The starting design is a 118-residue nanobody modelled against a DUF7768 domain-containing protein from Bacillota. All structures, and all changes in binding described here, come from computation rather than experiment.

Target sequence: MKKAYICSPYRAESEKEMKRNLEYARELTRKALEDGMAPVTPHLYMTQCLNEEDPWEREIGLKAGLELLKGCDFLMVGIRYGISEGMNKEIVAAEVVGLDVVNADKLHYKLKDEKLRGSV

Starting nanobody sequence: EVQLVESGGGLVQPGGSLRLSCAASGYTFSFIPKGWYRQAPGKGREFVAAIAGDGTTAYADSVKGRFTISRDNSKNTVYLQMNSLRAEDTAVYYCAARDIDLGGRKYWGQGTQVTVSS

A model of the two together, with the target as the first chain:
Amino acid sequence: MKKAYICSPYRAESEKEMKRNLEYARELTRKALEDGMAPVTPHLYMTQCLNEEDPWEREIGLKAGLELLKGCDFLMVGIRYGISEGMNKEIVAAEVVGLDVVNADKLHYKLKDEKLRGSV
Amino acid sequence: EVQLVESGGGLVQPGGSLRLSCAASGYTFSFIPKGWYRQAPGKGREFVAAIAGDGTTAYADSVKGRFTISRDNSKNTVYLQMNSLRAEDTAVYYCAARDIDLGGRKYWGQGTQVTVSS
């Protein structure tokens, strides 16, 4: 079973945007499960355990997330709401470790369409 | 289709500096991470530096503090400033770009030779 790191926005300035981002993260996590993958979605739980406003706690969360990313087989990027600062750090980290990166959005489900697939 | 063209390689003495450029042509995306990789003779290709669309950077430990990646989005160009060069930096340097909108495919340039030798 392949492990997929779920990369989507989580930090927001409003509670409404935060709820939107968490819902999207759940949606992407569900999609990975339905596709027979093991999703790793740290921003679904670490943000409940750490204070994002504390620079030390934010650093701890970012470092922990990057360690989990290294253990994954690929990065699933959800770009529906753009690419946030945290997402850019994860995308660059995937380049550092050499992970495959795929677009996780529903319109690109099964990006293994034989004519347009690009990840390998 | 994206094409990447590297330039700026050459021969330099230890402790010297070089600046590599990578110009992209075709449709270029501000969200595409771009990066530099290198391959020494007899070795695999290794990561050197990457820059994301928002300017977020990362570096291999072996080059931190000596190399700086930067970009000029108006010219679709990524640069690698290499200072304090060492013999172990000798390699073919490749520019790469990842197109996240098209499923995450990585595109490579042809490479430019950097030789650090007395």
């Amino acid at each position: 079973m392949k492990k997929a790191y779920i990369c989507s926005p989580y930090r927001a300035e409003s509670e409404k945007e935060m709820k939107r981002n968490l819902e999207y993260a759940r949606e992407l996590t569900r999609k990975a499960l339905e596709d027979g993958m093991a999703p790793v979605t740290p921003h679904l739980y670490m943000t409940q355990c750490l204070n994002e406003e504390d620079p030390w706690e934010r650093e701890i969360g970012l470092k922990a997330g990057l360690e989990l990313l290294k253990g994954c087989d690929f990065l699933m990027v959800g770009i529906r709401y753009g690419i946030s600062e945290g997402m850019n750090k994860e995308i660059v980290a995937a380049e550092v470790v050499g992970l495959d990166v795929v677009n996780a959005d529903k319109l690109h489900y099964k990006l293994k369409d034989e004519k347009l697939r690009g990840s390998v | 289709e994206v094409q990447l063209v590297e330039s700026g390689g050459g021969l330099v003495q230890p402790g010297g500096s070089l600046r590599l450029s990578c110009a992209a042509s075709g449709y270029t995306f501000s969200f595409i991470p771009k990066g530099w990789y290198r391959q020494a003779p007899g070795k695999g290709r290794e990561f050197v530096a990457a820059i994301a669309g928002d300017g977020t950077t990362a570096y291999a430990d072996s080059v931190k503090g000596r190399f700086t990646i930067s970009r000029d989005n108006s010219k679709n160009t990524v640069y690698l400033q290499m200072n304090s060069l060492r013999a172990e930096d000798t390699a073919v340097y490749y520019c790469a770009a990842r197109d996240i909108d098209l499923g995450g495919r990585k595109y490579w340039g042809q490479g430019t030779q950097v030789t650090v030798s007395s």

Residues are numbered sequentially along each chain, not by an antibody scheme. The nanobody lies along the target helix that carries N88 to V96. In CDR2, A52, D54 and T56 gather around target N88, with D54 hydrogen-bonded to it and T56 also reaching K89 and V92. In CDR1, F31 rests on target I83, and P33 on I91 and E95. Framework F47 covers target E95 and V96. Target E95 also accepts a hydrogen bond from framework Y37 and forms salt bridges with R98 and K106 of CDR3. Binder R98 extends to the neighbouring strand, bonding to the backbone of target L99 and lying against V101, while binder I100 and R105 meet target I91 and G118, respectively. Each design below adds one substitution to the running best, initially this sequence, and is compared with it.

The substitution G53->N in CDR2 is predicted to be advantageous. The glycine only grazes target N88, and the asparagine makes no persistent contact with the target, so direct interactions do not explain the gain. One possibility is that replacing a flexible glycine steadies the loop next to binder D54. This design becomes the running best.

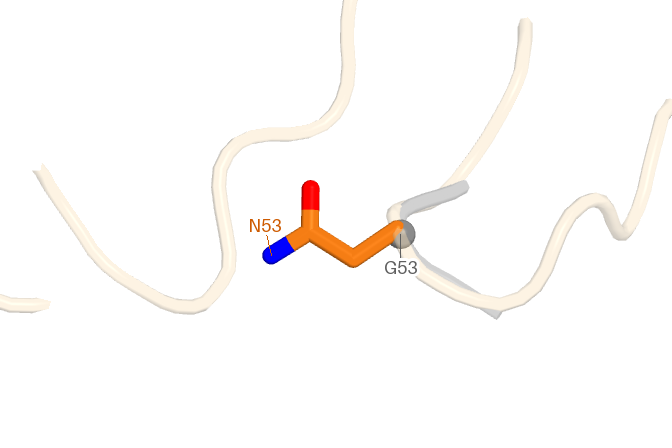
Close-up of G53->N, with no target residue near enough to be drawn; in the close-ups, the old side chain is gray, the new one orange and target residues blue. These views use one predicted model apiece and draw its polar contacts as dashes; only those that persist from model to model count as bonds in the text.

In CDR3, G103->N is predicted to be tolerated, with little change either way. The glycine brushes target V102, and the asparagine makes similarly faint contact with target V101, V102 and N103. The backbone of binder D101 gains a hydrogen bond to target N103, without an evident net benefit. The position appears to have room for a small polar side chain, but the running best keeps its glycine.

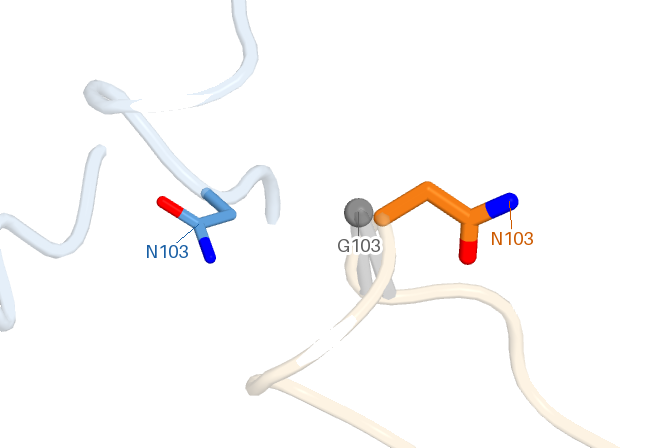
The binder substitution G103->N, shown with target N103.

The design carrying A58->W in CDR2 underperforms in silico. The alanine sits against target V92, whereas the tryptophan spreads over V92, A93 and V96. Its neighbours rearrange: binder A52 moves from target N88 to K89 and V92, and the backbone of binder N53 bonds to N88. Binder P33 loses target I91, and F47 loses E95. The bulky indole probably shifts the nanobody on the helix, costing more than the added hydrophobic surface returns. A58 is retained.

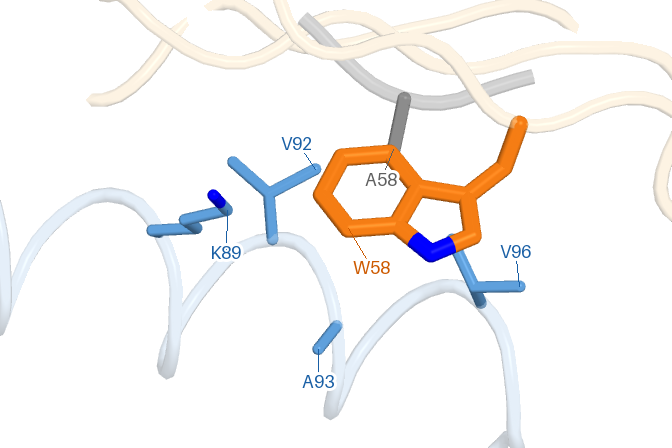
A58->W beside target K89, V92, A93 and V96.

I32->F in CDR1 leaves predicted binding essentially unchanged. Neither the isoleucine nor the phenylalanine engages the target consistently in this background. Exchanging one large hydrophobic side chain for another seems to matter little here, and the substitution is not carried forward.

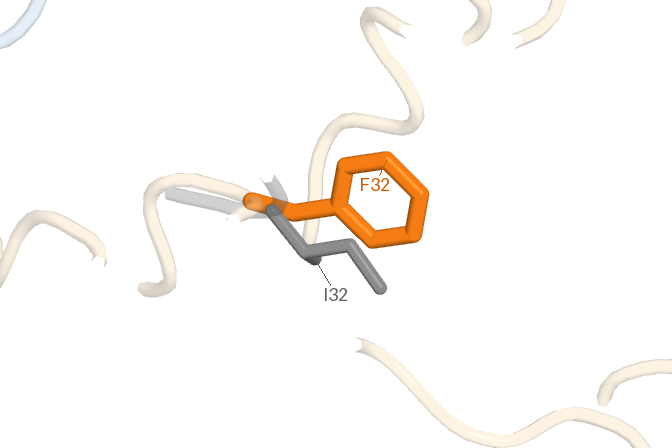
Close-up of I32->F, with no target residue within drawing range.

D54->H in CDR2 is predicted to be severely damaging. The aspartate lies against target N88 and hydrogen-bonds to it, while the histidine makes only glancing contact with I83 and N88. A short carboxylate is well suited to accepting a hydrogen bond from an asparagine amide. The larger imidazole apparently cannot reproduce that geometry, despite being able to form hydrogen bonds itself. The aspartate stays.

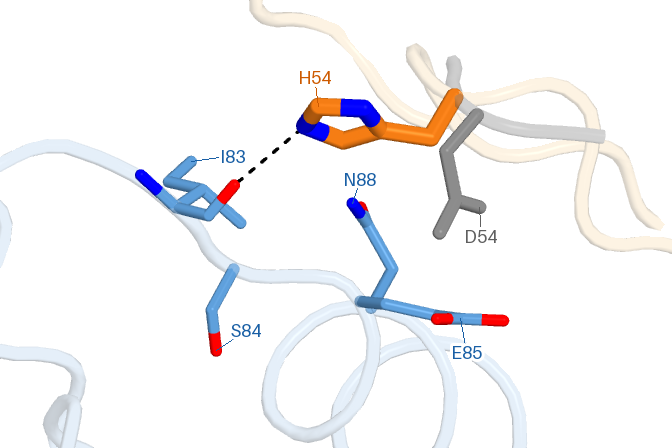
D54->H with target I83, S84, E85 and N88.

G103->T has a neutral outcome in silico. In place of the glycine's marginal contact with target V102, the threonine forms a main-chain hydrogen bond with the backbone of target N103. The backbone of binder D101 also bonds to that residue, while binder A58 loses contact with target V92. As with asparagine at this position, extra hydrogen bonding along the target strand brings no clear gain, and the running best is unchanged.

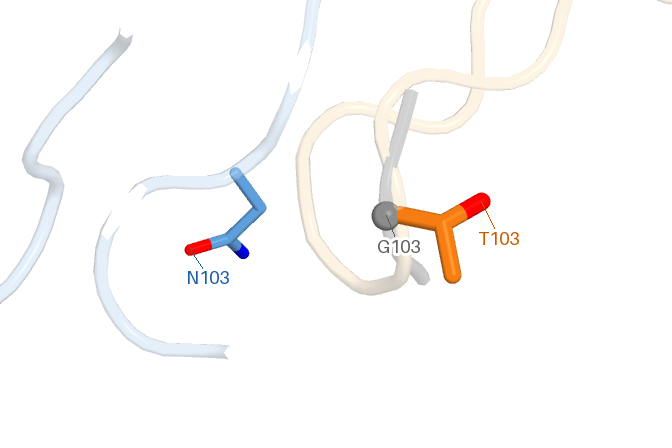
The binder substitution G103->T next to target N103.

I100->Y in CDR3 is predicted to destabilize the complex. In the running best, the isoleucine rests on target V101. The tyrosine keeps that contact, extends to target N103 and bonds to it through its own backbone, and binder R98 settles against target E95. These added contacts do not account for the poorer result. A compact aliphatic side chain may simply fit this strand surface better than a rigid aromatic ring, and I100 is kept.

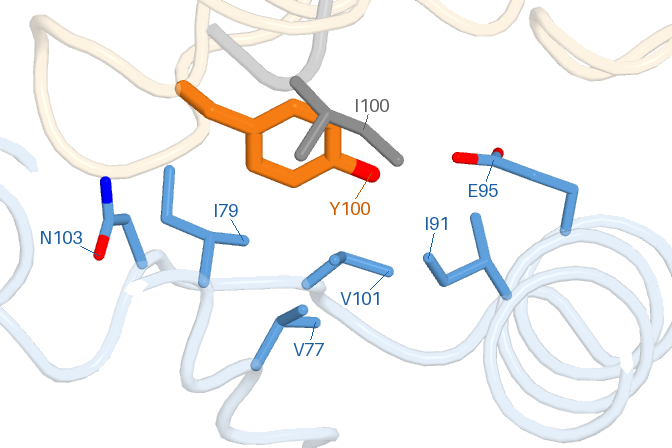
I100->Y among target V77, I79, I91, E95, V101 and N103.

Substituting the binder's lysine in CDR3, K106->Y, is predicted to be damaging. Its salt bridge with target E95 gives way to a hydrogen bond from the tyrosine. Elsewhere, binder D101 gains contact and a salt bridge with the target's own K106, which does not make up the difference. The result suggests that E95 is better served by a positive partner at this position than by a neutral donor. The lysine remains.

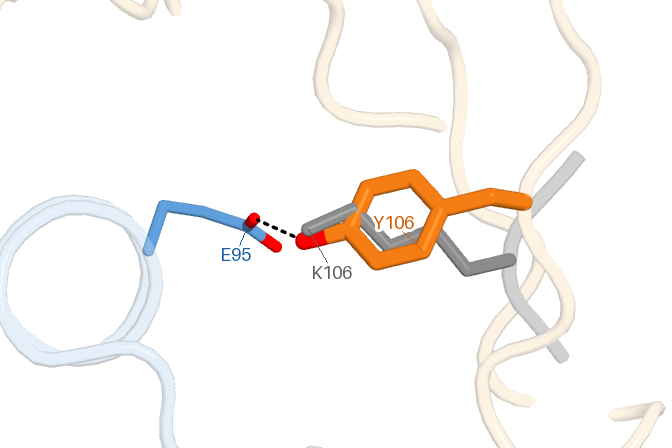
The binder substitution K106->Y, shown with target E95.

With D54->Y, the complex is predicted to be strongly destabilized. The aspartate's hydrogen bond and close contact with target N88 disappear, and the tyrosine only skims I83 and N88. Histidine and tyrosine thus behave alike: both remove the negative charge and place a ring where a short acceptor sat. Size and charge cannot be separated by these variants, but both point to the D54 pairing with N88 as an anchor. D54 is again retained.

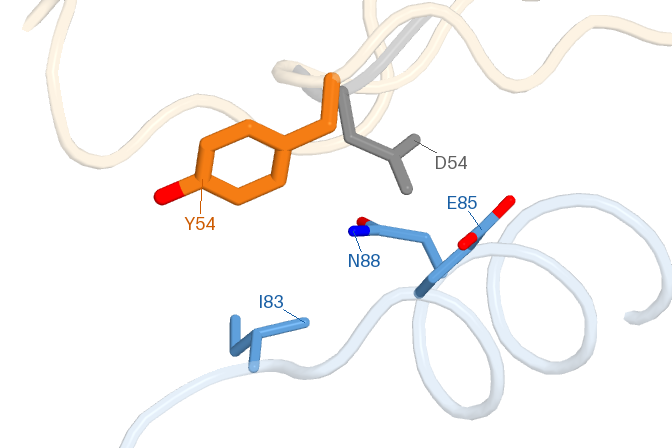
D54->Y with target I83, E85 and N88.

The design with K34->M in CDR1 outperforms the running best in silico. Neither side chain has a lasting contact with the target, so the interface offers no direct explanation. Methionine is similar to lysine in length but uncharged, and it may sit more comfortably within the nanobody fold and support CDR1. The substitution joins N53 in the new running best.

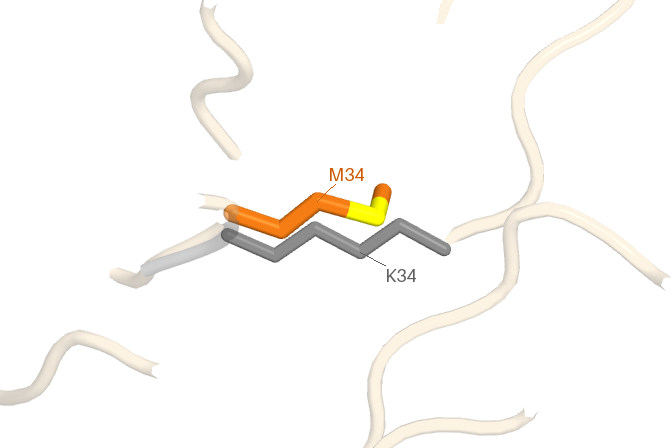
Close-up of K34->M, for which no target residue lies near enough to appear.

At the adjacent CDR1 position, P33->T is predicted to stabilize the complex. The proline lies against target I91 and E95 but cannot donate a hydrogen bond. The threonine stays against E95 and hydrogen-bonds to it. Binder I32 now reaches target I83, and binder I100 reaches target N103. In exchange, binder Y37 loses its bond to E95, and A50 and A58 lose contact with target V92. A small donor close to the glutamate, perhaps helped by a loop freed from the proline ring, plausibly outweighs these losses. The running best now carries T33, M34 and N53.

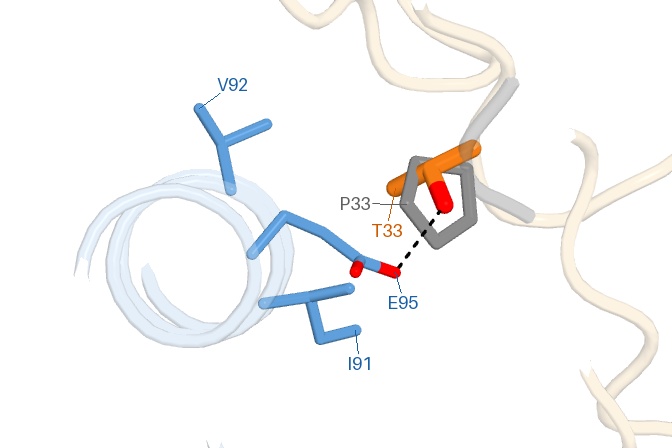
P33->T facing target I91, V92 and E95.

R98->Y in CDR3 underperforms by a wide margin in silico. The arginine lies across target E95 and V101 and forms a salt bridge with E95. The tyrosine keeps contact with V101 and bonds to its backbone, but leaves the glutamate. CDR3 also loosens from the target strands, as binder I100 loses target V77 and binder G103 loses the main-chain bond to target N103 that it has in the running best. Binder Y37 and A58 recover their contacts with target E95 and V92, to little avail. The arginine appears both to complement the charge of E95 and to position the loop, and it is kept.

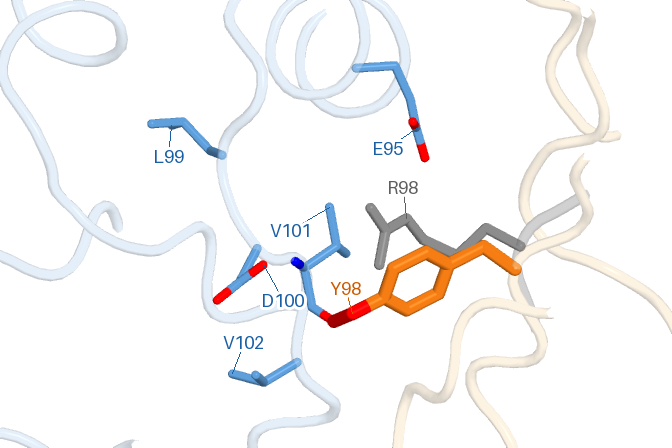
R98->Y with target E95, L99, D100, V101 and V102.

The CDR3 substitution D101->V is predicted to be tolerated, though not beneficial. The aspartate has only fleeting contact with target I79, N103 and K106. The valine bonds to target N103 through its backbone, and binder R98 gains a bond to the backbone of target V101. The acidic side chain therefore seems dispensable, but the running best is left as it is.

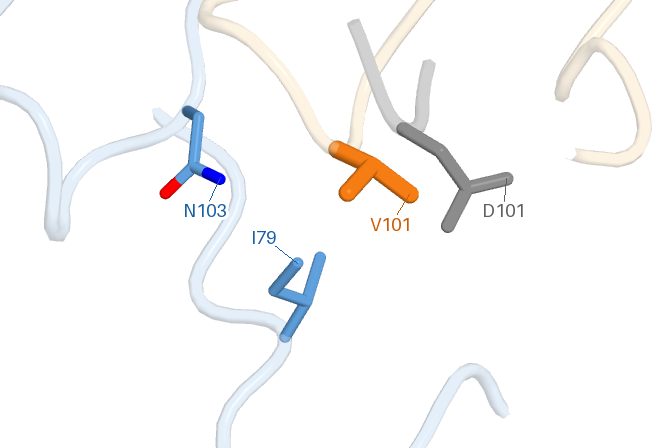
The binder substitution D101->V near target I79 and N103.

I32->V is predicted to be damaging. In the current background, which includes T33, the isoleucine nestles against target I83 and I91. The valine, one carbon shorter, holds neither contact, although binder A58 regains target V92. Phenylalanine was tolerated here at a stage when the position did not engage the target. Together the results suggest that hydrophobic reach matters once CDR1 presents this side chain to the target, and I32 stays.

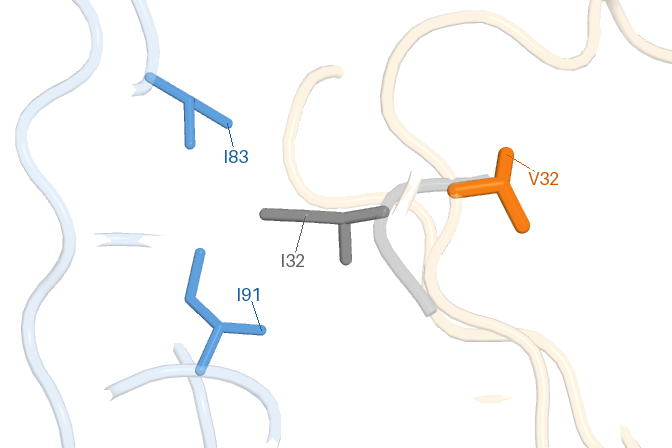
I32->V opposite target I83 and I91.

A large destabilization of the complex is predicted for T33->Y. The tyrosine still lies against target E95 but lacks the threonine's hydrogen bond to it. Binder Y37 bonds to E95 again, while binder R98 loses its close packing with the glutamate and binder G103 loses its main-chain bond to target N103. Since both proline and threonine fare better, the site probably has space only for a small residue, and the aromatic ring may displace CDR3. The threonine is retained.

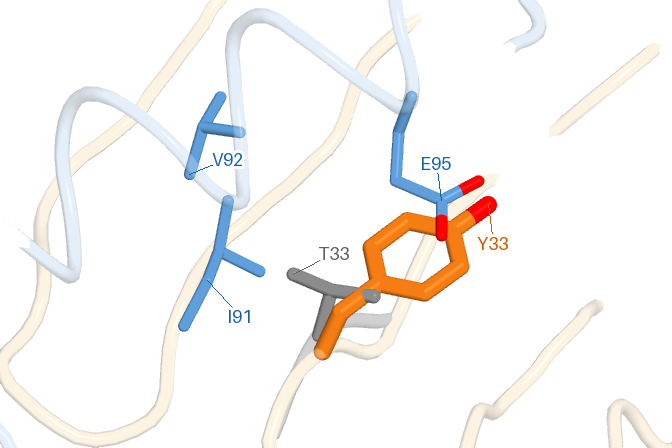
T33->Y with target I91, V92 and E95.

The R98->N design underperforms in silico. The short, neutral asparagine bonds to the backbone of target V101, but gives up the arginine's salt bridge with E95 and its packing across both residues. Binder G103 again loses its backbone bond to target N103. New contacts from binder Y37 and A50 to target E95, and from A58 to V92, do not compensate. The penalty is smaller than with tyrosine, but both replacements suggest a need for a long, positively charged side chain. R98 remains in place.

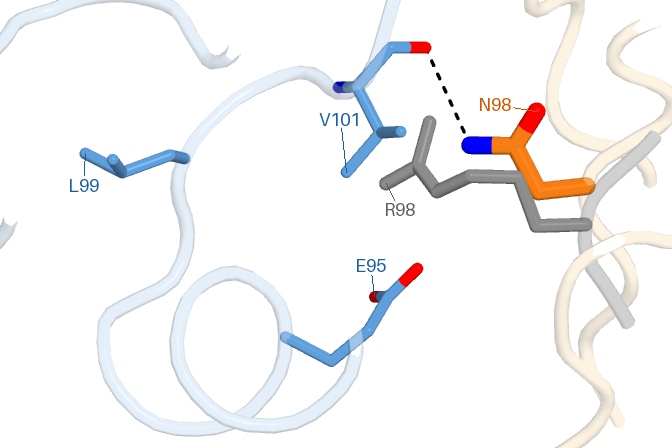
R98->N alongside target E95, L99 and V101.

A58->E makes no appreciable difference to predicted binding. The alanine is now at the margin of target V92 and V96, and the glutamate lies against both, presumably through its aliphatic portion. A flexible side chain seems to be accommodated where the bulky tryptophan was not, but neither turns added contact into a gain. The running best keeps alanine.

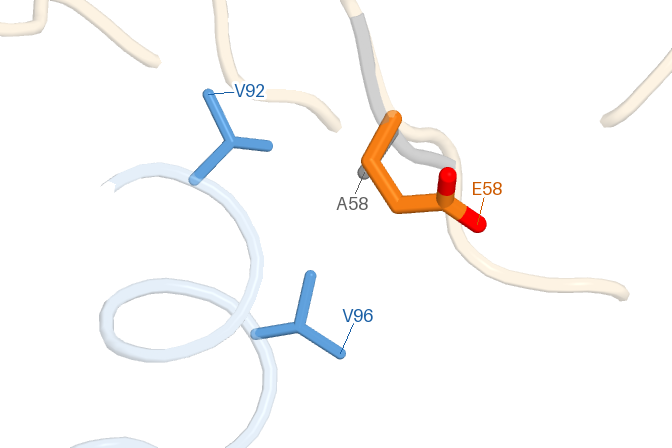
A58->E over target V92 and V96.

For I100->W, the prediction is a less stable complex. The isoleucine contacts target V77 and N103 and bonds to N103 through its backbone. The tryptophan keeps both contacts and adds target I79, but loses the hydrogen bond. Binder R98 no longer lies closely against target E95, while A58 regains V92. As with tyrosine, an aromatic side chain touches more of the target yet fares worse, consistent with a preference for the compact shape of isoleucine. The substitution is not adopted.

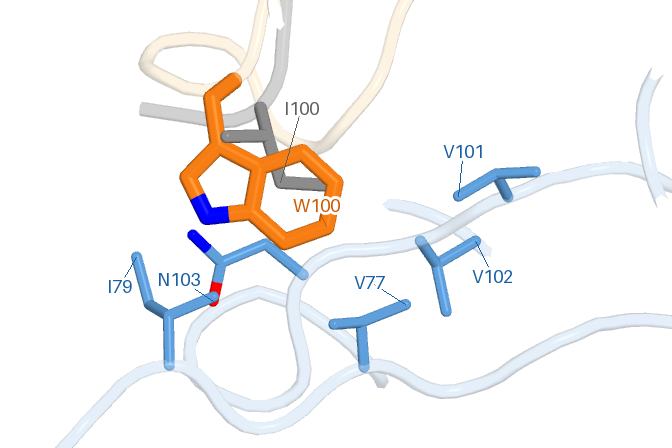
I100->W with target V77, I79, V101, V102 and N103, the old binder being superimposed on the new pose.

The best design overall combines G53->N, K34->M and P33->T. It is predicted to bind far better than the starting nanobody, and its interface is modelled with confidence.

Final nanobody sequence: EVQLVESGGGLVQPGGSLRLSCAASGYTFSFITMGWYRQAPGKGREFVAAIANDGTTAYADSVKGRFTISRDNSKNTVYLQMNSLRAEDTAVYYCAARDIDLGGRKYWGQGTQVTVSS

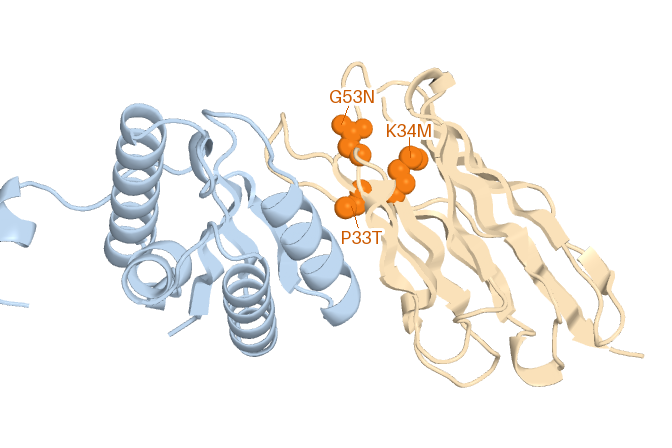
The whole final complex, with the target pale blue, the binder pale orange and the side chains that differ from the start as orange spheres.

The predictions favor a binder that surrounds target E95 with complementary groups: arginine at 98 and lysine at 106 for salt bridges, and a small hydrogen-bond donor, threonine, at 33. Further along the helix, they favor aspartate at binder position 54, bonded to target N88. Isoleucine suits binder position 32, against target I83 and I91, and position 100, against target V77 and N103. Binder F47, A52 and T56 complete the helix contact, though they were not varied, and the backbone of CDR3 bonds to target N103. Methionine at 34 and asparagine at 53 are favored without consistently touching the target, while binder positions 101 and 103 accept the replacements tried. The predictions argue against removing the binder's charges at 54, 98 or 106, shortening its side chain at 32, or placing large aromatic residues at 33, 54, 58 or 100, even where they add contact.